The target is a bacterial protein-glutamate O-methyltransferase, or possibly one domain of it.

Target sequence: MISAVRMFSNNFTSAQNQQRQDMINQRYNEIYSHELAHQRAGGSLAGGIVIERDANGIPVGGHVPIKMPALDKNNPDKTIKDANTVISSAMAPSDPSDQDYKVANQARSIKSQAEAYKNTHPEVGQKLDVRG

Starting antibody Fv, numbered sequentially along each chain: VH: EVQLQESGPSLVKPSQTLSLTCSVTGDSDTSRRWSWIRKFPGNKLEYMGYITYSGWTQYHPSLKSRISITRDTSKNQYYLQLNSVTTEDTATYYCASKKLAVWGAGTTVTVSS VL: DIVLTQSPATLSVTPGDSVSLSCRASQSIVNNLHWYQQKSHESPRLLIKYAKRLVSGIPSRFSGSGSGTDFTLSINSVETEDFGMYFCQQGFQAPVTFGGGTKLEIK

Folding the sequences together gives this model.
């Protein structure tokens, strides 16, 4: 009788541990799914996925570092291309966060600066065509 | 509790602008996002885009040149405009919550001469 | 765009049968796959979110499984109200996309 009670308690404890692990895995996969979308769209500008955990080890969030370009007056086309990559990375998940919008808007501002620079300095892209 | 209702014309001529309204009643949550989805003849579903309470939008890339989603938060209404329609835009149009858990009843729009 | 391929296109069954509907993604979407039912003249109804989470109020005869690229919706002992269209939807990557649907019909 005592052995049966201990066996039942052990089986119950194993079931509770499995249910808790399944919940942790579910949360991890939901967070990972979101961050993986950022990372894949960010290509070489994206860093590794970071999973944020609470004191109990439960996943509570995540992020992917992204390299924000700066205006390069000698190569504004590269600035535009890199800004488009950052925009695509930030907006890649189907449900972007507030921070993702802020990152995308920063990149859009940089893109606009590079486009304006090209429009006032058209020779940057035309010099090779003149010679050909 | 949250209820969505689409309204607008059922017939639009090619080259015109399709304009639809989504009216939201029940609980109003400033963190909510509202989506537009359409279902073509033949049962193909297409996610068109969404708007947030703050006015941020994201559109399907194939529609980006001719779609606009706007809102009037004082009326709790969300609007879809689709410019330069063709017969390929004939569909049933739905508005839905961001997670697509609550859908409106849908409104069928035919694009025909 | 992530393509979701549903099979079969049509399932003809008798009430009481148990069935499985397949959805396959063109690339891994982890577990970010959701299932909807749409009956004639009704709006889509969310059944399962994140591959296997049953939505509150949905009968327990519905269940979901899979991860990565291969997903299954199962209905244990089909009831007469279950006939209609079933769609899968991925929420991993914009744009959100849907499968072509499976029609569940009475034999």
């Amino acid at each position: 009788m005592i052995s049966a009670v201990r066996m039942f308690s052990n089986n119950f404890t194993s079931a509770q541990n499995q249910q808790r692990q399944d919940m942790i895995n579910q949360r991890y996969n939901e967070i990972y799914s979101h961050e993986l979308a950022h990372q894949r769209a960010g290509g070489s500008l994206a860093g590794g996925i970071v999973i944020e955990r609470d004191a109990n080890g439960i996943p509570v969030g995540g992020h992917v570092p992204i390299k924000m370009p700066a205006l390069d007056k000698n190569n504004p086309d590269k600035t535009i291309k890199d800004a488009n990559t950052v925009i695509s990375s930030a907006m890649a998940p189907s449900d972007p966060s507030d921070q993702d919008y802020k990152v995308a808007n920063q990149a859009r501002s940089i893109k606009s600066q590079a486009e304006a620079y090209k429009n006032t300095h058209p020779e940057v892209g035309q010099k090779l065509d003149v010679r050909g | 509790e949250v209820q969505l209702q689409e309204s607008g014309p059922s017939l639009v001529k090619p080259s015109q602008t399709l304009s639809l309204t989504c009216s939201v009643t029940g609980d109003s949550d400033t963190s909510r996002r509202w989506s537009w989805i359409r279902k073509f003849p033949g049962n193909k579903l297409e996610y068109m885009g969404y708007i947030t309470y703050s006015g941020w939008t994201q559109y399907h890339p194939s529609l980006k040149s001719r779609i606009s989603i706007t809102r009037d938060t004082s009326k709790n209404q969300y609007y879809l405009q689709l410019n330069s329609v063709t017969t390929e835009d004939t569909a049933t149009y739905y508005c839905a919550s961001k997670k697509l858990a609550v859908w409106g009843a849908g409104t069928t729009v035919t694009v025909s001469s | 765009d992530i393509v979701l391929t549903q099979s079969p296109a049509t399932l003809s069954v008798t009430p009481g049968d148990s069935v499985s509907l397949s959805c396959r993604a063109s690339q891994s979407i982890v577990n970010n796959l959701h299932w909807y039912q749409q009956k004639s003249h009704e709006s889509p109804r969310l059944l399962i979110k994140y591959a296997k989470r049953l939505v509150s109020g949905i009968p327990s005869r519905f269940s979901g499984s899979g991860s990565g690229t291969d997903f299954t919706l199962s209905i244990n002992s089909v009831e007469t109200e279950d006939f209609g269209m079933y769609f899968c939807q991925q929420g991993f990557q914009a744009p959100v996309t849907f499968g072509g649907g499976t029609k569940l019909e009475i034999k």

All structures and outcomes described here are computed, and none has been confirmed by experiment.

## Trial 1: VL S28P/F92K

VL S28, in CDR-L1, only grazes target R40, whereas VL F92, in CDR-L3, rests against the helical target residues S33, L36 and A37. In the S28P/F92K variant, predicted recognition of the target is far poorer, and the starting sequence remains the working design. No reliable pose emerges. Lysine may suit the largely nonpolar patch badly, or proline may distort its loop, but the two effects cannot be separated.

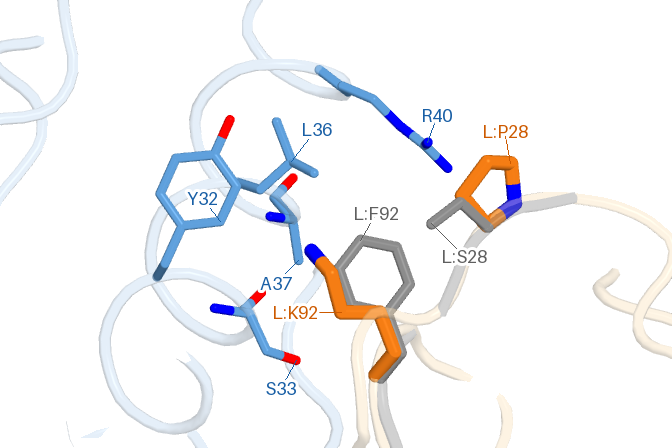
VL S28P/F92K is laid onto the earlier pose, with old side chains in gray, new ones in orange and target Y32, S33, L36, A37 and R40 in blue. The close-ups each come from a single predicted structure, whose polar contacts are dashed; a bond that most other predictions lack is treated as absent in the text.

## Trial 2: VL Q93D

VL Q93, in CDR-L3, makes only marginal contact with target A92. Consider Q93D, which is predicted to worsen binding greatly and is discarded. The variant cannot be placed with confidence, and so faint an original contact does not explain the loss.

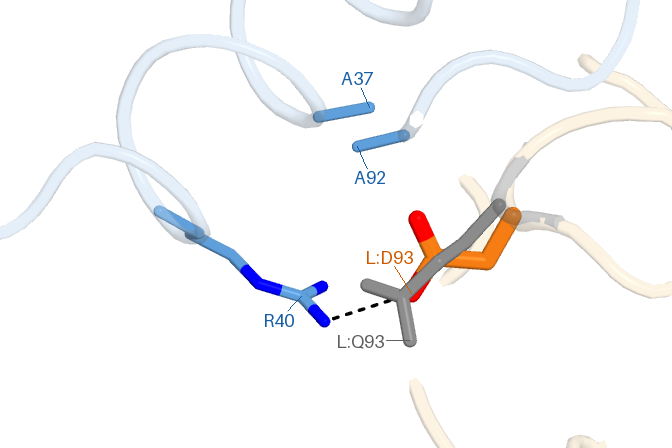
VL Q93D is shown with target A37, R40 and A92.

## Trial 3: VL G91S

The backbone of VL G91, in CDR-L3, hydrogen-bonds to target S94. Through G91S, predicted affinity rises, and the replacement enters the working design. Serine keeps the backbone bond. Elsewhere, VH R33 gains a hydrogen bond to the backbone of target S94 and the VL S28 backbone gains one to target R40, while VL V30 eases away from target S33. Being less flexible than glycine, serine may steady the loop in a shape that favors these bonds.

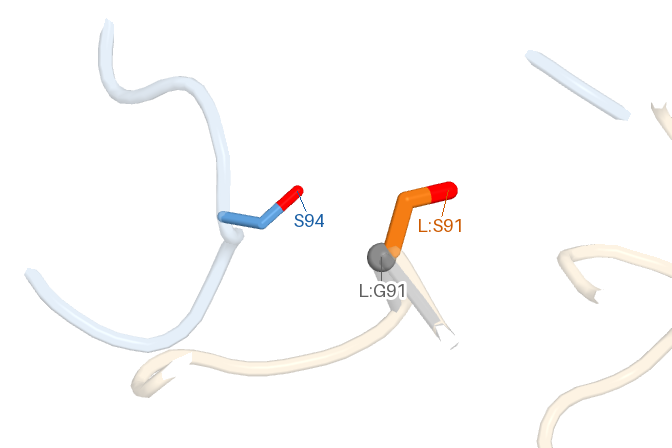
VL G91S is shown beside target S94.

## Trial 4: VL Q27L/N32K

In CDR-L1, VL Q27 hydrogen-bonds to target R40 and VL N32 to target S33. In the Q27L/N32K variant, modelled recognition is poorer, so neither replacement is kept. Lysine retains the bond and lies against target E30 and S33, but leucine merely brushes target R40. VL V30 regains its packing on target S33, and VH R33 trades its bond to the backbone of target S94 for one to that of D95. The lost bonds may outweigh the added packing, though neither replacement can be singled out.

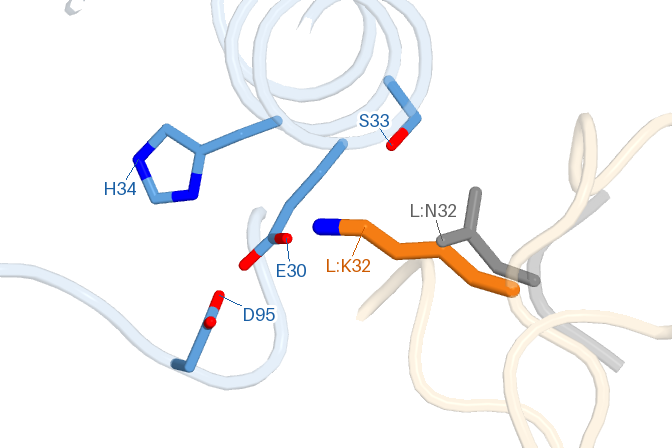
VL N32K is shown with target E30, S33, H34 and D95.

## Trial 5: VH R33L/S54T

VH R33, in CDR-H1, bonds to the backbone of target loop residues S94 and P96 and leans on D95; VH S54, in CDR-H2, scarcely reaches target D98. The R33L/S54T pair is expected to worsen binding greatly and is set aside. No dependable pose is found. Leucine cannot reproduce arginine's hydrogen bonds, which is a plausible cause, although threonine may contribute.

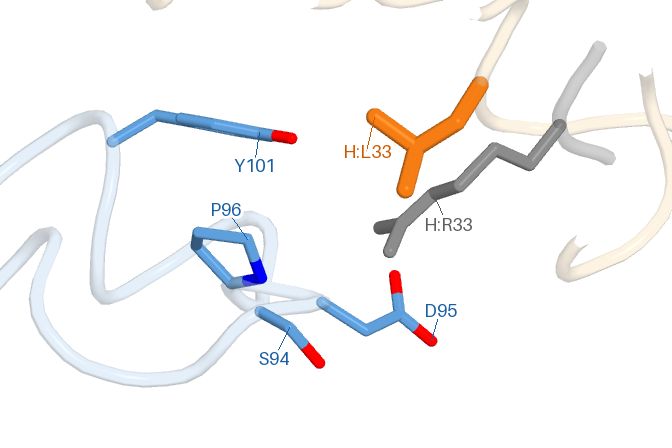
VH R33L is shown with target S94, D95, P96 and Y101.

## Trial 6: VH R33K/VL A94V

VH R33 holds the backbone of target S94 and P96, while VL A94, in CDR-L3, shares a backbone-to-backbone hydrogen bond with target A92. When the binder is modified through R33K/A94V, its computed affinity falls, and the working design stands. Lysine forms a salt bridge with target D95 but loses both backbone bonds. Valine keeps the bond to target A92 and adds packing there. Positive charge alone may be no substitute for arginine's branched set of hydrogen-bond donors, though valine's effect is not isolated.

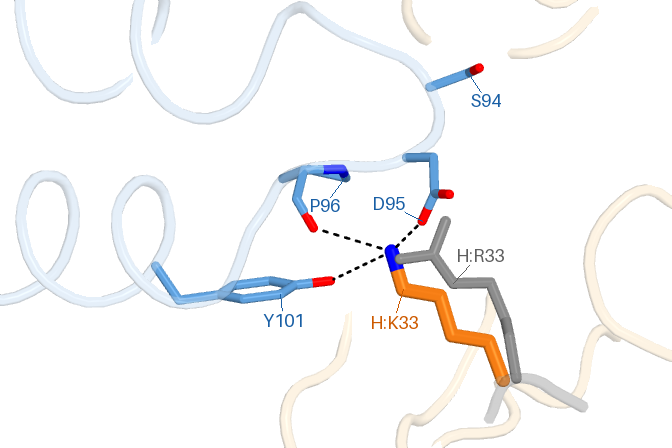
VH R33K is shown with target S94, D95, P96 and Y101.

## Trial 7: VL V30N

VL V30, in CDR-L1, lightly touches target S33 and L36. In the V30N variant, predicted recognition is far poorer, and valine stays. There is no trustworthy pose to inspect, and the original contacts explain little. Valine may support the loop's shape in a way that polar asparagine cannot.

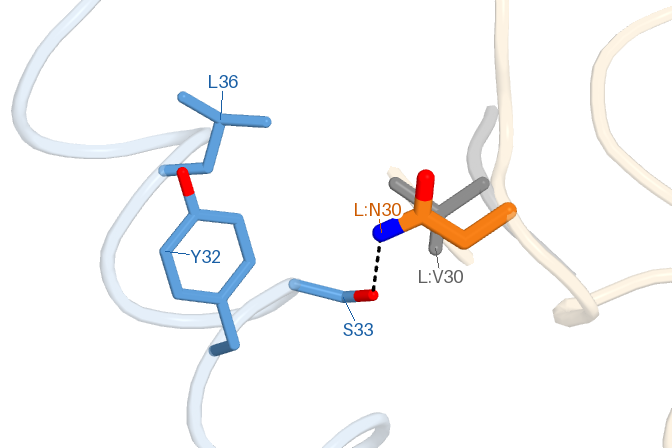
VL V30N is shown with target Y32, S33 and L36.

## Trial 8: VL R53Y

VL R53, in CDR-L2, lies against target Q26. Consider R53Y, which tends to leave predicted binding alone and is not adopted. Tyrosine meets target D22 as well as Q26, VL N31 settles against target N29, and a VH R33 bond moves from the backbone of target S94 to that of D95. Either large side chain seems able to cover target Q26, and the extra contacts bring no evident benefit.

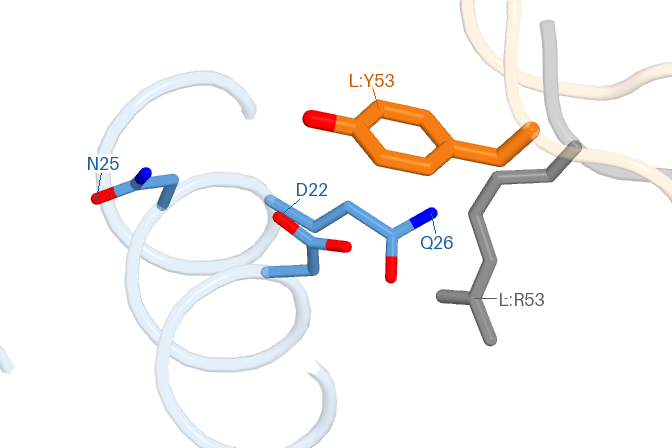
VL R53Y is shown with target D22, N25 and Q26.

## Trial 9: VH S54K

VH S54 sits only just within reach of target D98. It is through S54K that the binder is next modified, and its predicted affinity rises, so the lysine is carried forward. It packs against target D98 and forms a salt bridge with it. The likely advantage is a long, positive side chain that can engage a carboxylate for which serine is too short.

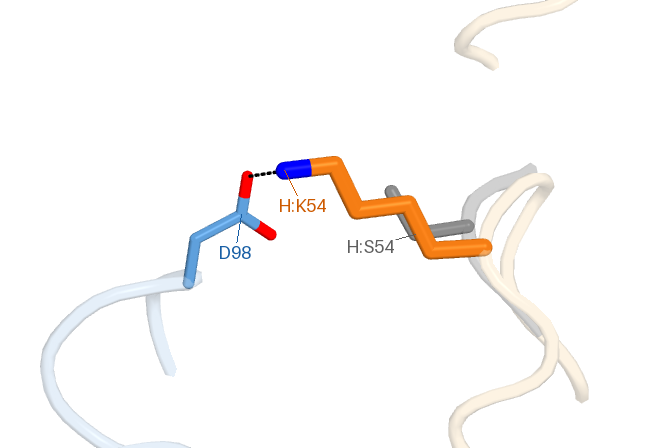
VH S54K is shown beside target D98.

## Trial 10: VL F92Y

In the working design, VL F92 covers target S33, L36, A37 and R40. In the F92Y variant, computed recognition is poorer, and phenylalanine is retained. Tyrosine keeps only the packing with target S33 and A37. Its hydroxyl may be hard to accommodate against the helix, displacing the ring.

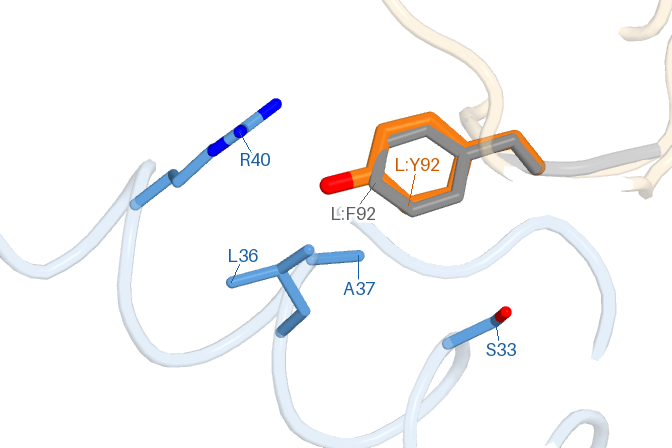
VL F92Y is shown with target S33, L36, A37 and R40.

## Trial 11: VH T57L/Q58R

In CDR-H2, VH T57 grazes target Y101, while VH Q58 rests on target M91 and bonds to its backbone. Consider T57L/Q58R, which is predicted to improve binding; both replacements join the working design. Arginine preserves the target M91 contacts and adds a hydrogen bond to the backbone of target P93. The leucine backbone bonds to target Y101, although VH Y50 no longer packs against that ring. Arginine's reach and leucine's influence on the backbone could each help, so the credit belongs to the pair.

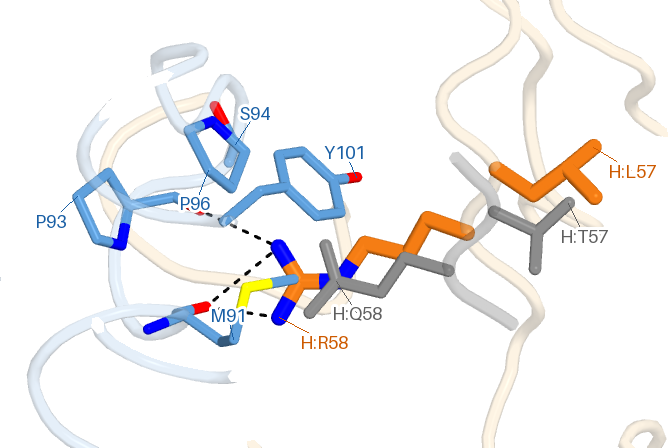
VH T57L/Q58R is shown with target M91, P93, S94, P96 and Y101.

## Trial 12: VL N31K/F92Y

VL N31, in CDR-L1, skims target Q26, N29 and S33, and VL F92 sits against target S33, L36 and A37. Through N31K/F92Y, modelled affinity falls, and the pair is dropped. Lysine finds no lasting contact, tyrosine again misses target L36, and the VL S28 backbone loses its bond to target R40. The resemblance to trial 10 suggests that tyrosine is responsible.

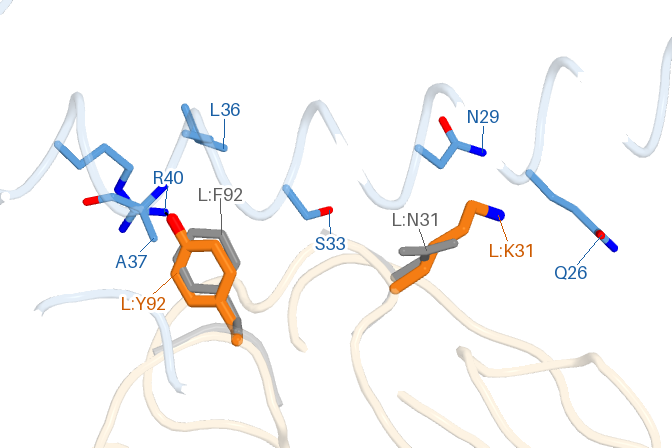
VL N31K/F92Y is shown with target Q26, N29, S33, L36, A37 and R40.

## Trial 13: VL N31K

Here VL N31, with its faint contacts to target Q26, N29 and S33, is replaced alone. In the N31K variant, predicted recognition is essentially intact, and the working design is left as it is. Lysine again has no stable partner on the target. This position appears to contribute little, which strengthens the case against F92Y in the preceding trial.

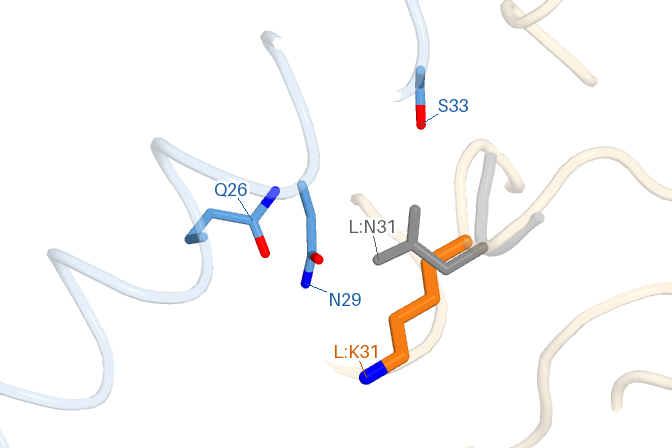
VL N31K is shown with target Q26, N29 and S33.

## Trial 14: VL F92E

F92E puts an acid in place of the VL ring that covers target S33, L36 and A37. This is expected to worsen binding greatly and is rejected. Glutamate packs only against target S33, as VL V30 now also does, and the VH L57 backbone loses its bond to target Y101. A carboxylate is probably a poor partner for nonpolar target L36 and A37, consistent with the losses in the tyrosine and lysine variants.

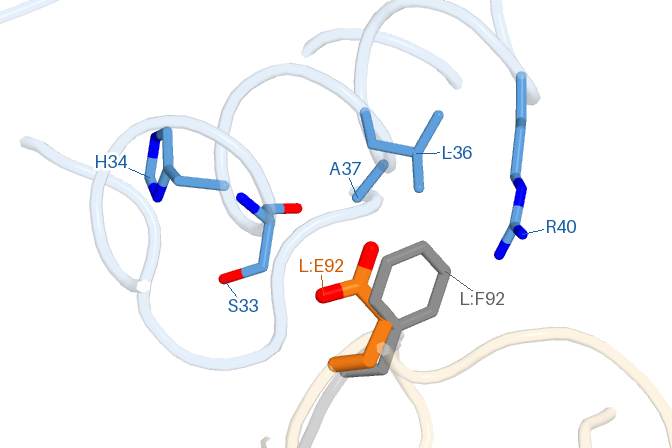
VL F92E is shown with target S33, H34, L36, A37 and R40.

## Trial 15: VH Y50I

VH Y50, in CDR-H2, hydrogen-bonds to target Y101. When the binder is modified through Y50I, its predicted affinity falls, and tyrosine stays. Isoleucine hardly reaches target Y101, and VH L57 also loses its backbone bond to that residue. A bond regained between VH R33 and the backbone of target P96 apparently does not compensate.

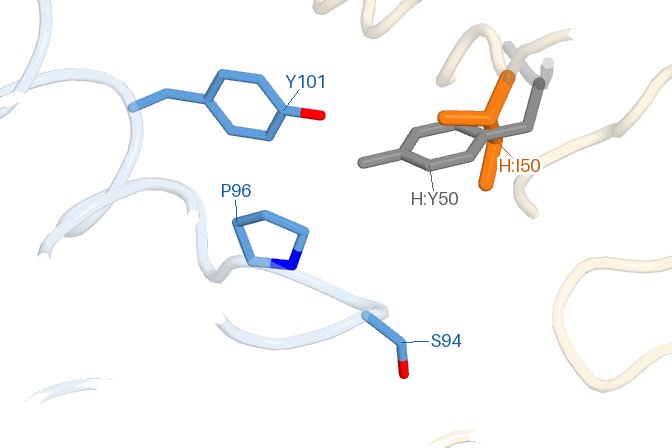
VH Y50I is shown with target S94, P96 and Y101.

## Trial 16: VH Y50R

The same VH tyrosine, bonded to target Y101, now gives way to arginine. In the Y50R variant, modelled recognition is poorer, and the working design is unchanged. Arginine still bonds to target Y101, but VH R58 comes to rest on target P96, losing its packing on M91 and its bond to the P93 backbone. A hydrogen bond alone therefore seems insufficient; tyrosine may also keep neighboring CDR-H2 residues in position.

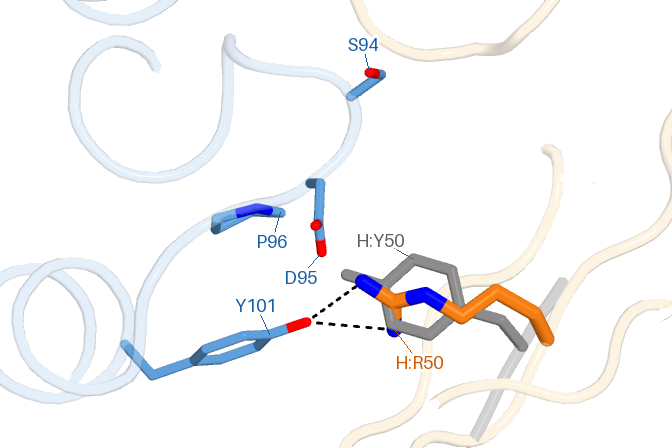
VH Y50R is shown with target S94, D95, P96 and Y101.

## The resulting design

The best design is that of trial 11, carrying VL G91S and VH S54K/T57L/Q58R. It is predicted to bind far better than the starting antibody, and its interface is modelled with confidence.

Final sequence: VH: EVQLQESGPSLVKPSQTLSLTCSVTGDSDTSRRWSWIRKFPGNKLEYMGYITYKGWLRYHPSLKSRISITRDTSKNQYYLQLNSVTTEDTATYYCASKKLAVWGAGTTVTVSS VL: DIVLTQSPATLSVTPGDSVSLSCRASQSIVNNLHWYQQKSHESPRLLIKYAKRLVSGIPSRFSGSGSGTDFTLSINSVETEDFGMYFCQQSFQAPVTFGGGTKLEIK

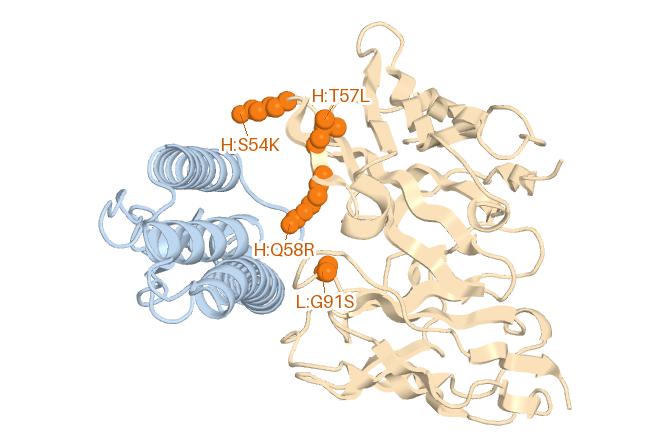
The final complex is shown with the target in pale blue, the binder in pale orange and side chains that differ from the start as orange spheres.

Against the target helix bearing S33, L36 and A37, the predictions favor a nonpolar ring, phenylalanine, at VL 92, with valine retained at VL 30. Along the target loop they favor hydrogen bonds, supplied by arginines at VH 33 and VH 58 and by the backbones of VL S91 and A94. Target D98 is best met by a long, positive side chain at VH 54, with VH W56 alongside, and target Y101 by tyrosine at VH 50 and the backbone of VH L57.

VL 31 and VL 53 tolerate the replacements tried, without predicted gain. The predictions disfavor more polar side chains at VL 92, asparagine at VL 30, aspartate at VL 93, and isoleucine or arginine at VH 50. On the evidence of paired replacements only, they also favor keeping VH R33 and the polar VL residues Q27 and N32.